Q: The target is a PTS EIIA type-2 domain-containing protein from Lactobacillales: MDFQEKNILLNVAVTSKEELFHVIAHHAYESGIVTNAADTCTAFIEREAQYSTGLQEGFAIPHAKAEPVLEPTVLFIRLEQAIEWETFDDSAVKNVFALMVPKKDEGTVHLQMLSRLATALLEETFIQQIQQSEDKAYLAELIKKEMMGEKII

The starting minibinder is: MKKLLKEFVELMEKLADPHDKELQGYLKQAQKYYKQIKASDDPKELKKIYTKAVEVGIKFMKESIRKYPENPYAELGMMALIKLILNNNRN

In silico complex, binder last:
Amino acid sequence: MDFQEKNILLNVAVTSKEELFHVIAHHAYESGIVTNAADTCTAFIEREAQYSTGLQEGFAIPHAKAEPVLEPTVLFIRLEQAIEWETFDDSAVKNVFALMVPKKDEGTVHLQMLSRLATALLEETFIQQIQQSEDKAYLAELIKKEMMGEKII
Amino acid sequence: MKKLLKEFVELMEKLADPHDKELQGYLKQAQKYYKQIKASDDPKELKKIYTKAVEVGIKFMKESIRKYPENPYAELGMMALIKLILNNNRN
Repeated sequence: MDFQEKNILLNVAVTSKEELFHVIAHHAYESGIVTNAADTCTAFIEREAQYSTGLQEGFAIPHAKAEPVLEPTVLFIRLEQAIEWETFDDSAVKNVFALMVPKKDEGTVHLQMLSRLATALLEETFIQQIQQSEDKAYLAELIKKEMMGEKII
Repeated sequence: MKKLLKEFVELMEKLADPHDKELQGYLKQAQKYYKQIKASDDPKELKKIYTKAVEVGIKFMKESIRKYPENPYAELGMMALIKLILNNNRN
């Protein structure tokens, strides 16, 4: 799985998580990650309706497991303004890791992506840079290094 | 801190196969740390115990998803672990 500057969206202006899912799905379609934006957006909405993917401290990890997804992909999105999301600490969400997996990979690969994210979040400097940096090239290298399997725990 | 760990331990109970000695061992360690956290009001002691609980939680979840990726609670367990990690970094 590759991670590049195209996987990073900064200053995204949306007012709801449904609007965000439309933005994510459209970007994924234009980037060649998915073959159908509408079906991908529906997958995000349906998964979110089961159990909220909001976390804490302005983070959320929405995910879609769907036929249109060509390969396992992570997007990092920083919103211009935090939006309402059901979270453990009642925080509004500003920093989003969107996970997309092909339906054939929905079990194991999905869990491995979450495990790698958990590992990356152990690092306080990772969290600080994710929340603060405006440098896409730096963020791409940081996320690639921490989440794409080059680190040994 | 206490509420998050309680929720994570409850998910560990649903994930730990009763016949899997390794996962049961991690579960017992996490349950012990939860009891210690409930009994303490010292922020420095709480931070130390919570950090140990996070470390055990990481080991538990890595083995749980490797051995039993089809468990319906696997995703929720990973999300709960991520919440524990985020809370630990605040303290």

A: All structures and effects described here are computed, not measured in an experiment.

Q: What does M79E do in the binder's fourth helix?

A: M79 lies against target T53 and I61. The change is predicted to be harmless. Glutamate keeps the I61 contact and forms a salt bridge with target R47, but binder E75 loses its bridge to target K65. Gains and losses may cancel, and the starting sequence remains the working design.

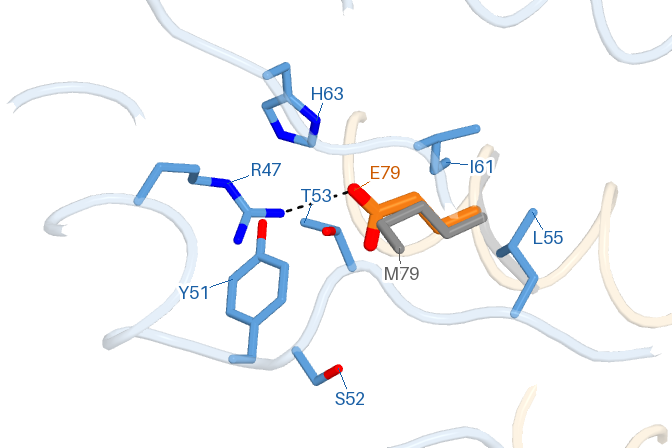
M79E near target R47, T53 and I61, with the old side chain gray, the new one orange and target residues blue. Throughout, dashed lines are the polar contacts of just the one model drawn; some don't hold up in repeat predictions, and the text doesn't count them.

Q: And Y68H?

A: Y68 sits in a binder loop without lasting target contact. Predicted binding is about the same. Histidine also stays clear of the target, which probably explains this, and Y68 is retained.

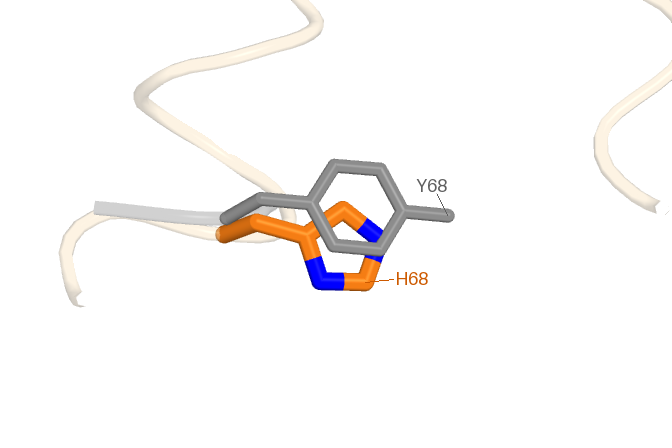
Y68H, with no target residue close enough to draw.

Q: What about R90K?

A: R90, near the end of helix 4, forms a salt bridge with target E57. The mutant is predicted to bind better and becomes the working design. Lysine preserves the positive charge and the same bridge, so the contacts do not explain the gain.

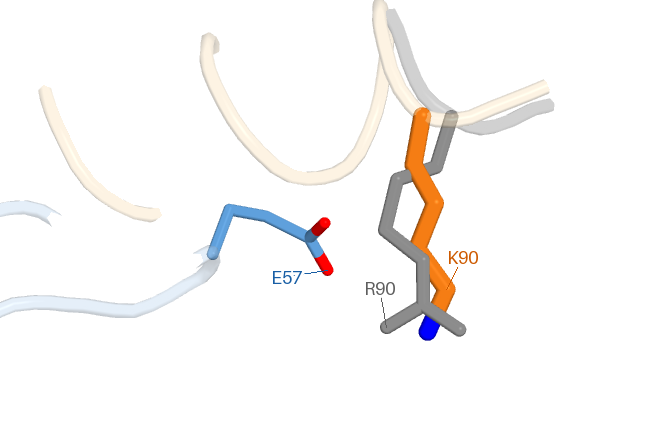
R90K beside target E57.

Q: How does R66M/I82F fare?

A: R66 in helix 3 has no regular partner, while I82 in helix 4 meets target L114 and A118. The pair is predicted to destabilize the complex greatly and is dropped. M66 reaches target I153, and F82 adds target L55, I61, L117 and L121. The ring may crowd this hydrophobic patch, though either change could be responsible.

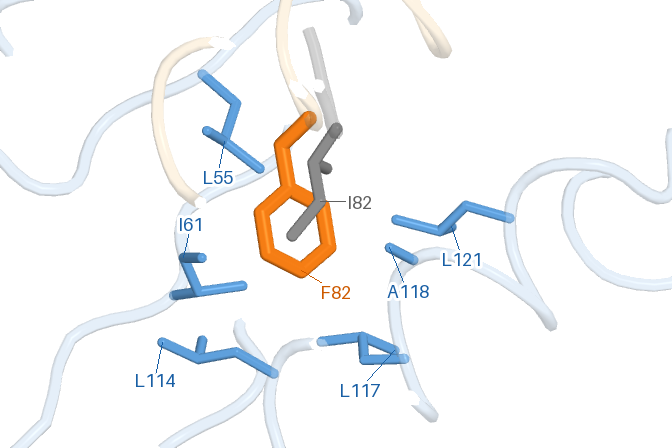
I82F among target L55, I61, L114, L117, A118 and L121.

Q: What happens with I37A/A74L?

A: I37 in helix 2 makes no lasting target contact, and A74 in helix 4 touches target L111. Together the changes are predicted to be very helpful, and both join the working design. A37 remains out of contact and L74 still meets L111, but the binder shifts, bringing its E7 against target Y51 and its I58 against target I152. The new seating may underlie the gain, which cannot be assigned to either change alone.

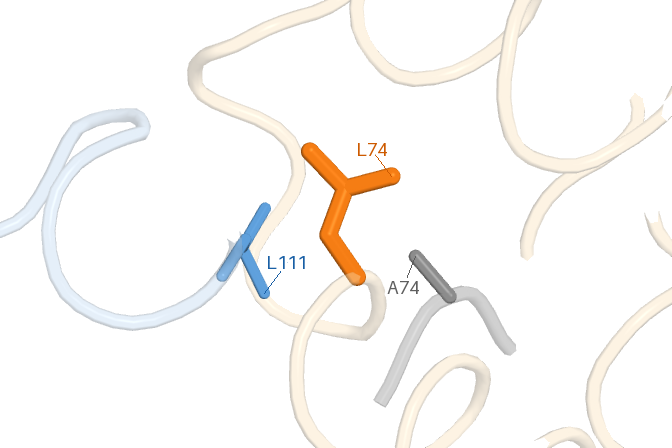
A74L beside target L111.

Q: And L76Y/K83M, both in helix 4?

A: L76 grazes target R47, Q50 and Y51. K83 lies against Y51 and hydrogen-bonds to the backbone of target S52. This mutant is predicted to bind worse and is set aside. Y76 meets Y51, while M83 moves to target L55, Q56 and F88. The binder shifts, and its E7 loses Y51. Methionine's side chain cannot donate lysine's hydrogen bond, which may contribute.

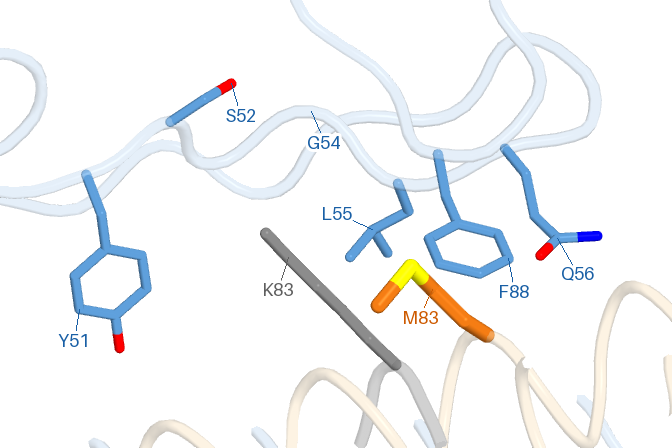
K83M near target Y51, S52, L55, Q56 and F88.

Q: What does L11F/E75D do?

A: L11 in helix 1 has no regular partner. E75 in helix 4 forms a salt bridge with target R47, hydrogen-bonds to H63 and touches H110 and L111. The pair is predicted to stabilize the complex and is carried forward. F11 reaches target Y51, while D75 keeps the bridge and hydrogen bond but leaves L111. Added aromatic packing or a better fit of the shorter acid could account for it.

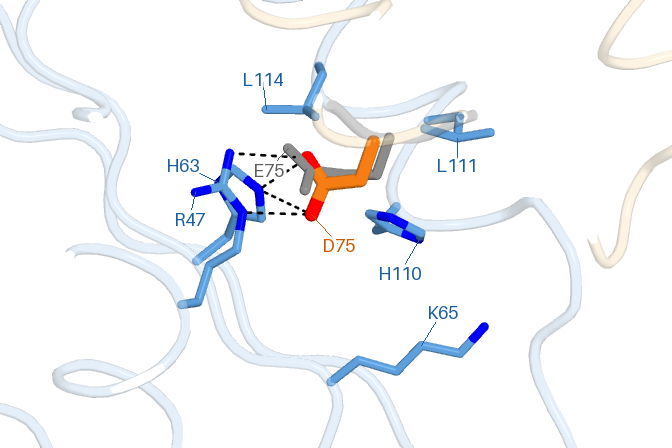
E75D near target R47, H63, H110 and L111.

Q: How about E70Y?

A: E70 is a binder loop residue with no consistent target contact. The change is predicted to be neutral and is not kept. Tyrosine finds no partner either, so its ring probably has little to contribute.

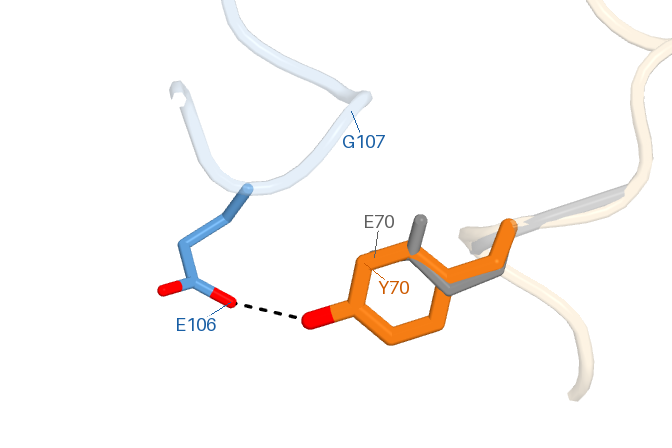
E70Y near target E106 and G107.

Q: What comes of K62Y/K83Y?

A: K62 in helix 3 touches target I153, and K83 engages target Y51 and S52. The pair is predicted to be very harmful, so both lysines stay. Y62 loses contact with the target. Y83 meets target Y51, L55 and F88 and hydrogen-bonds to the S52 and T53 backbone, but binder E7, I58 and L76 lose packing. Accommodating the rings may disturb the surrounding fit.

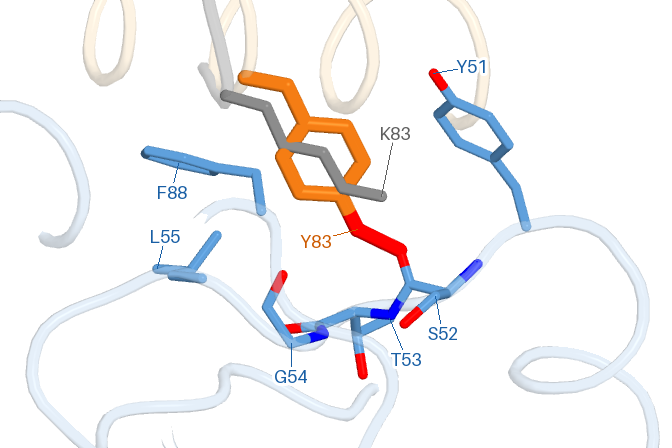
K83Y near target Y51, S52, T53, L55 and F88.

Q: And E7K/D75P?

A: E7 in helix 1 hydrogen-bonds to target Y51, and D75 pairs with target R47 and H63. The mutant is predicted to bind about as well, leaving the working design unchanged. K7 still touches Y51, while P75 trades the polar contacts for target L111. Those bonds therefore seem replaceable, and proline may be tolerated because it sits near the start of its helix.

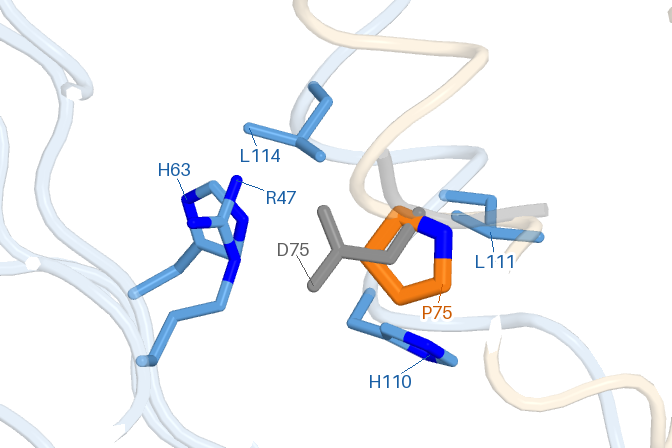
D75P near target R47, H63, H110 and L111.

Q: What about L74Q/A80M?

A: In helix 4, L74 rests on target L111 and A80 on target Y51. These changes are predicted to destabilize the complex, and neither is kept. Q74 only brushes L111. M80 touches Y51, but binder E7 and F11 no longer pack against it. Methionine may displace its neighbours, although the glutamine could also matter.

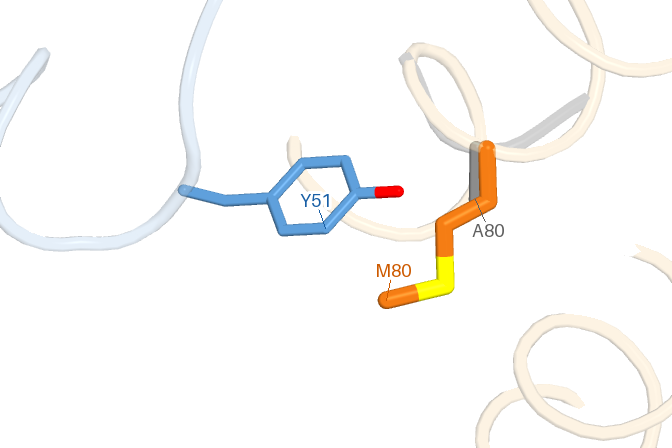
A80M beside target Y51.

Q: How does M78K/K83T fare?

A: M78 in helix 4 nestles against target L111, L114 and I153, while K83 meets target Y51 and S52. The mutant is predicted to bind far worse and is dropped. It cannot be placed reliably on the target, so its contacts are unknown. Burying a charge among hydrophobic residues is a plausible cost, as is losing the reach of K83.

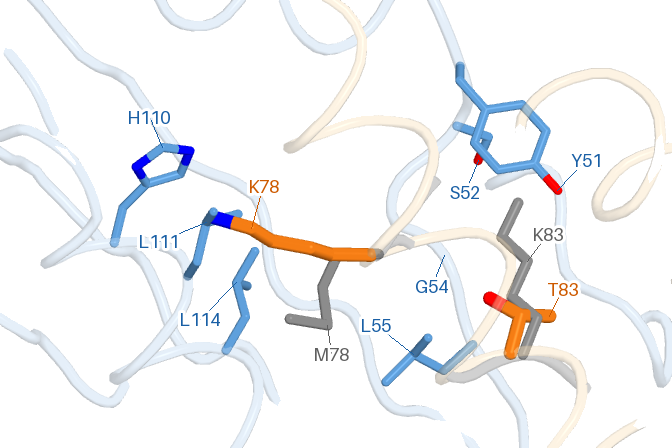
M78K/K83T laid onto the working design's pose, near target Y51, S52, L111 and L114.

Q: What does N87V do?

A: N87, late in helix 4, touches target F88. The change is predicted to be harmless, but is not adopted. Valine meets the same ring, suggesting that this contact does not need an amide.

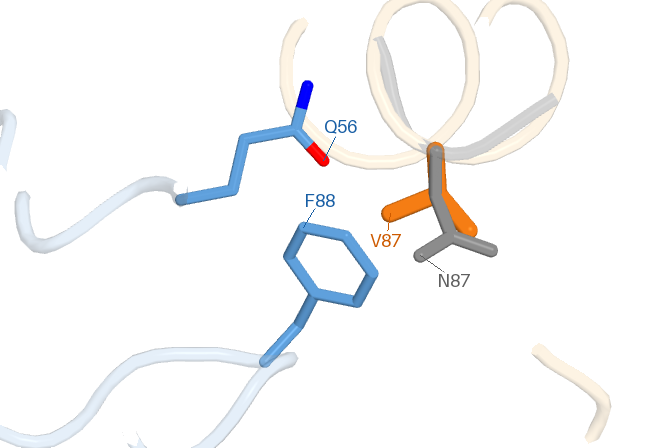
N87V near target Q56 and F88.

Q: And E70G/L74D?

A: Loop residue E70 lacks a partner, and L74 touches target L111. Predicted binding hardly changes, so the working design stands. G70 makes no lasting contact, and D74 still meets L111. The site may be exposed enough to accept a charge, which cautions against crediting the I37A/A74L gain to hydrophobicity alone.

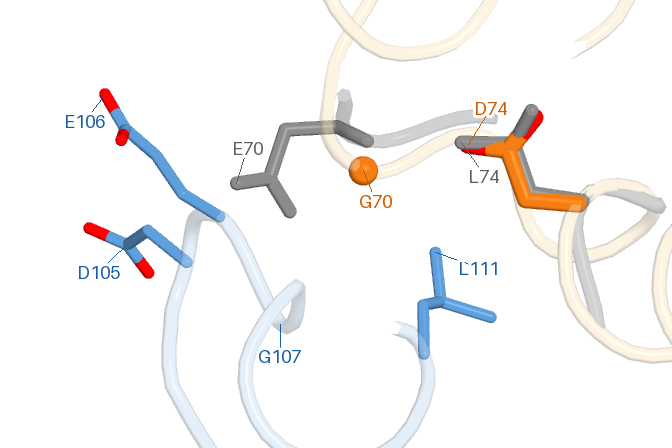
E70G/L74D near target D105, E106, G107 and L111.

Q: What happens with K62W/D75K?

A: K62 touches target I153, while D75 engages target R47, H63 and H110. The pair is predicted to destabilize the complex severely and is discarded. W62 meets target S115 and I152 and hydrogen-bonds to the I153 backbone. K75 touches R47 but loses the salt bridge and hydrogen bond. Repulsion between these positive side chains is a likely cost, though tryptophan's bulk may contribute.

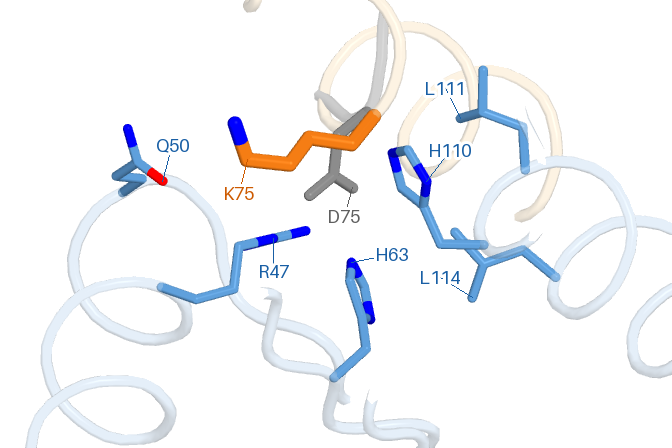
D75K near target R47, H63 and H110.

Q: How about N87M?

A: N87 rests against target F88, and replacing it is predicted to make little difference. Methionine keeps that contact, apparently gaining nothing from its length. Asparagine stays.

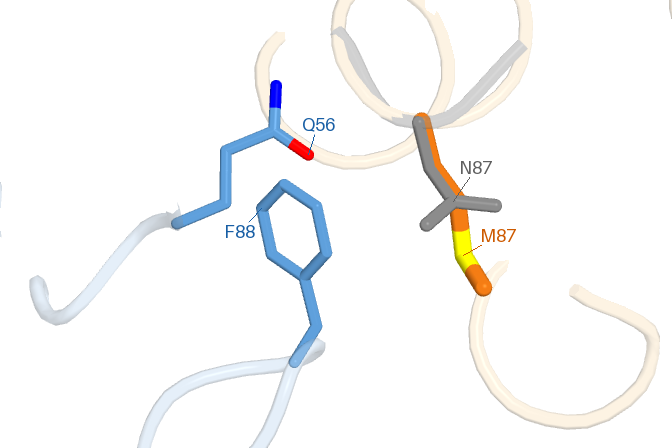
N87M near target Q56 and F88.

Q: And F11L/N87A?

A: F11 touches target Y51, and N87 touches target F88. The pair is predicted to be harmless and is not carried forward. L11 only skims Y51, while A87 still reaches F88. This hints that E75D mattered more in L11F/E75D, though the accompanying N87A prevents a clean comparison.

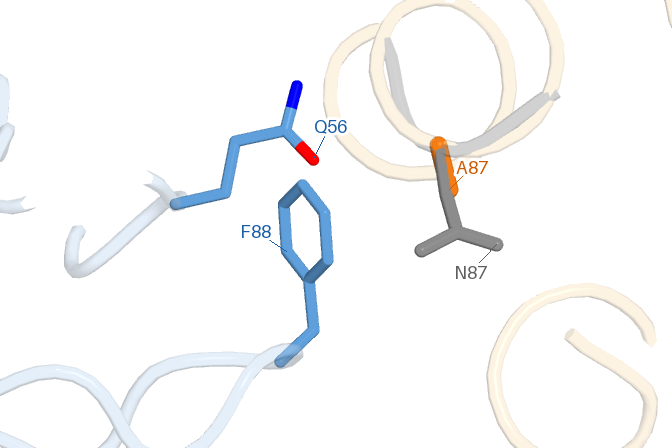
N87A near target Q56 and F88.

Q: What does L76V do?

A: L76 lies against target Q50. The mutant is predicted to bind about equally well, so leucine remains. Valine touches target Y51 instead, probably exchanging one modest contact for another.

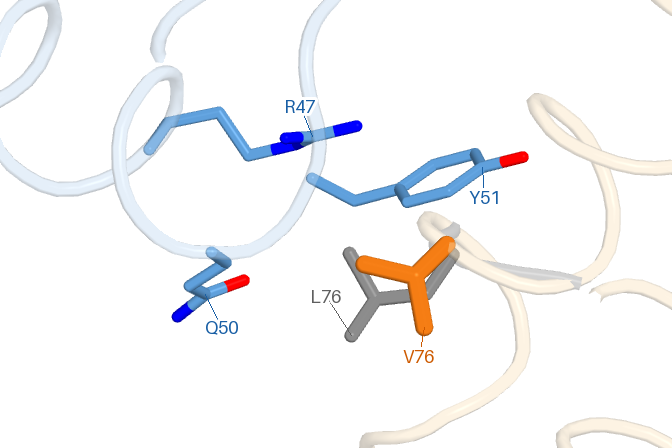
L76V near target R47, Q50 and Y51.

Q: Which design is best overall?

A: The one carrying L11F/I37A/A74L/E75D/R90K. It is predicted to bind far better than the start, with a confidently modelled interface.

Its sequence is: MKKLLKEFVEFMEKLADPHDKELQGYLKQAQKYYKQAKASDDPKELKKIYTKAVEVGIKFMKESIRKYPENPYLDLGMMALIKLILNNNKN

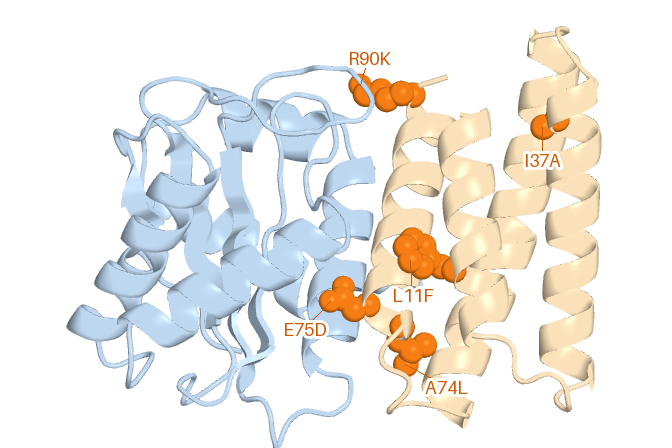
The final complex, with the target pale blue, the binder pale orange and side chains that differ from the start as orange spheres.

Q: What does this target want from a binder?

A: The predictions favor a hydrophobic face on helix 4. Binder M78, M79, I82, I85 and L86 cover a target surface that includes L55, I61, L111, L114, A118, L121 and L122. From helix 3, binder I58 and K62 meet target I152 and I153.

Around that core, they favor lysine at binder position 90, pairing with target E57 and E124, and lysine at 83, reaching the target S52 backbone. Aspartate at 75 suits target R47 and H63, although proline is tolerated alongside E7K. A small residue at 80 seems to leave room for binder E7 and F11 around target Y51. Binder positions 68, 70 and 87 are permissive, 76 accepts valine and 79 accepts glutamate. Leucine at 74 is favored together with alanine at 37, but does not appear essential.

The predictions argue against positive charge at binder positions 75 or 78, aromatic bulk at 62 or 82, and replacing K83. Each of these warnings comes from paired changes, so the individual causes remain inferences.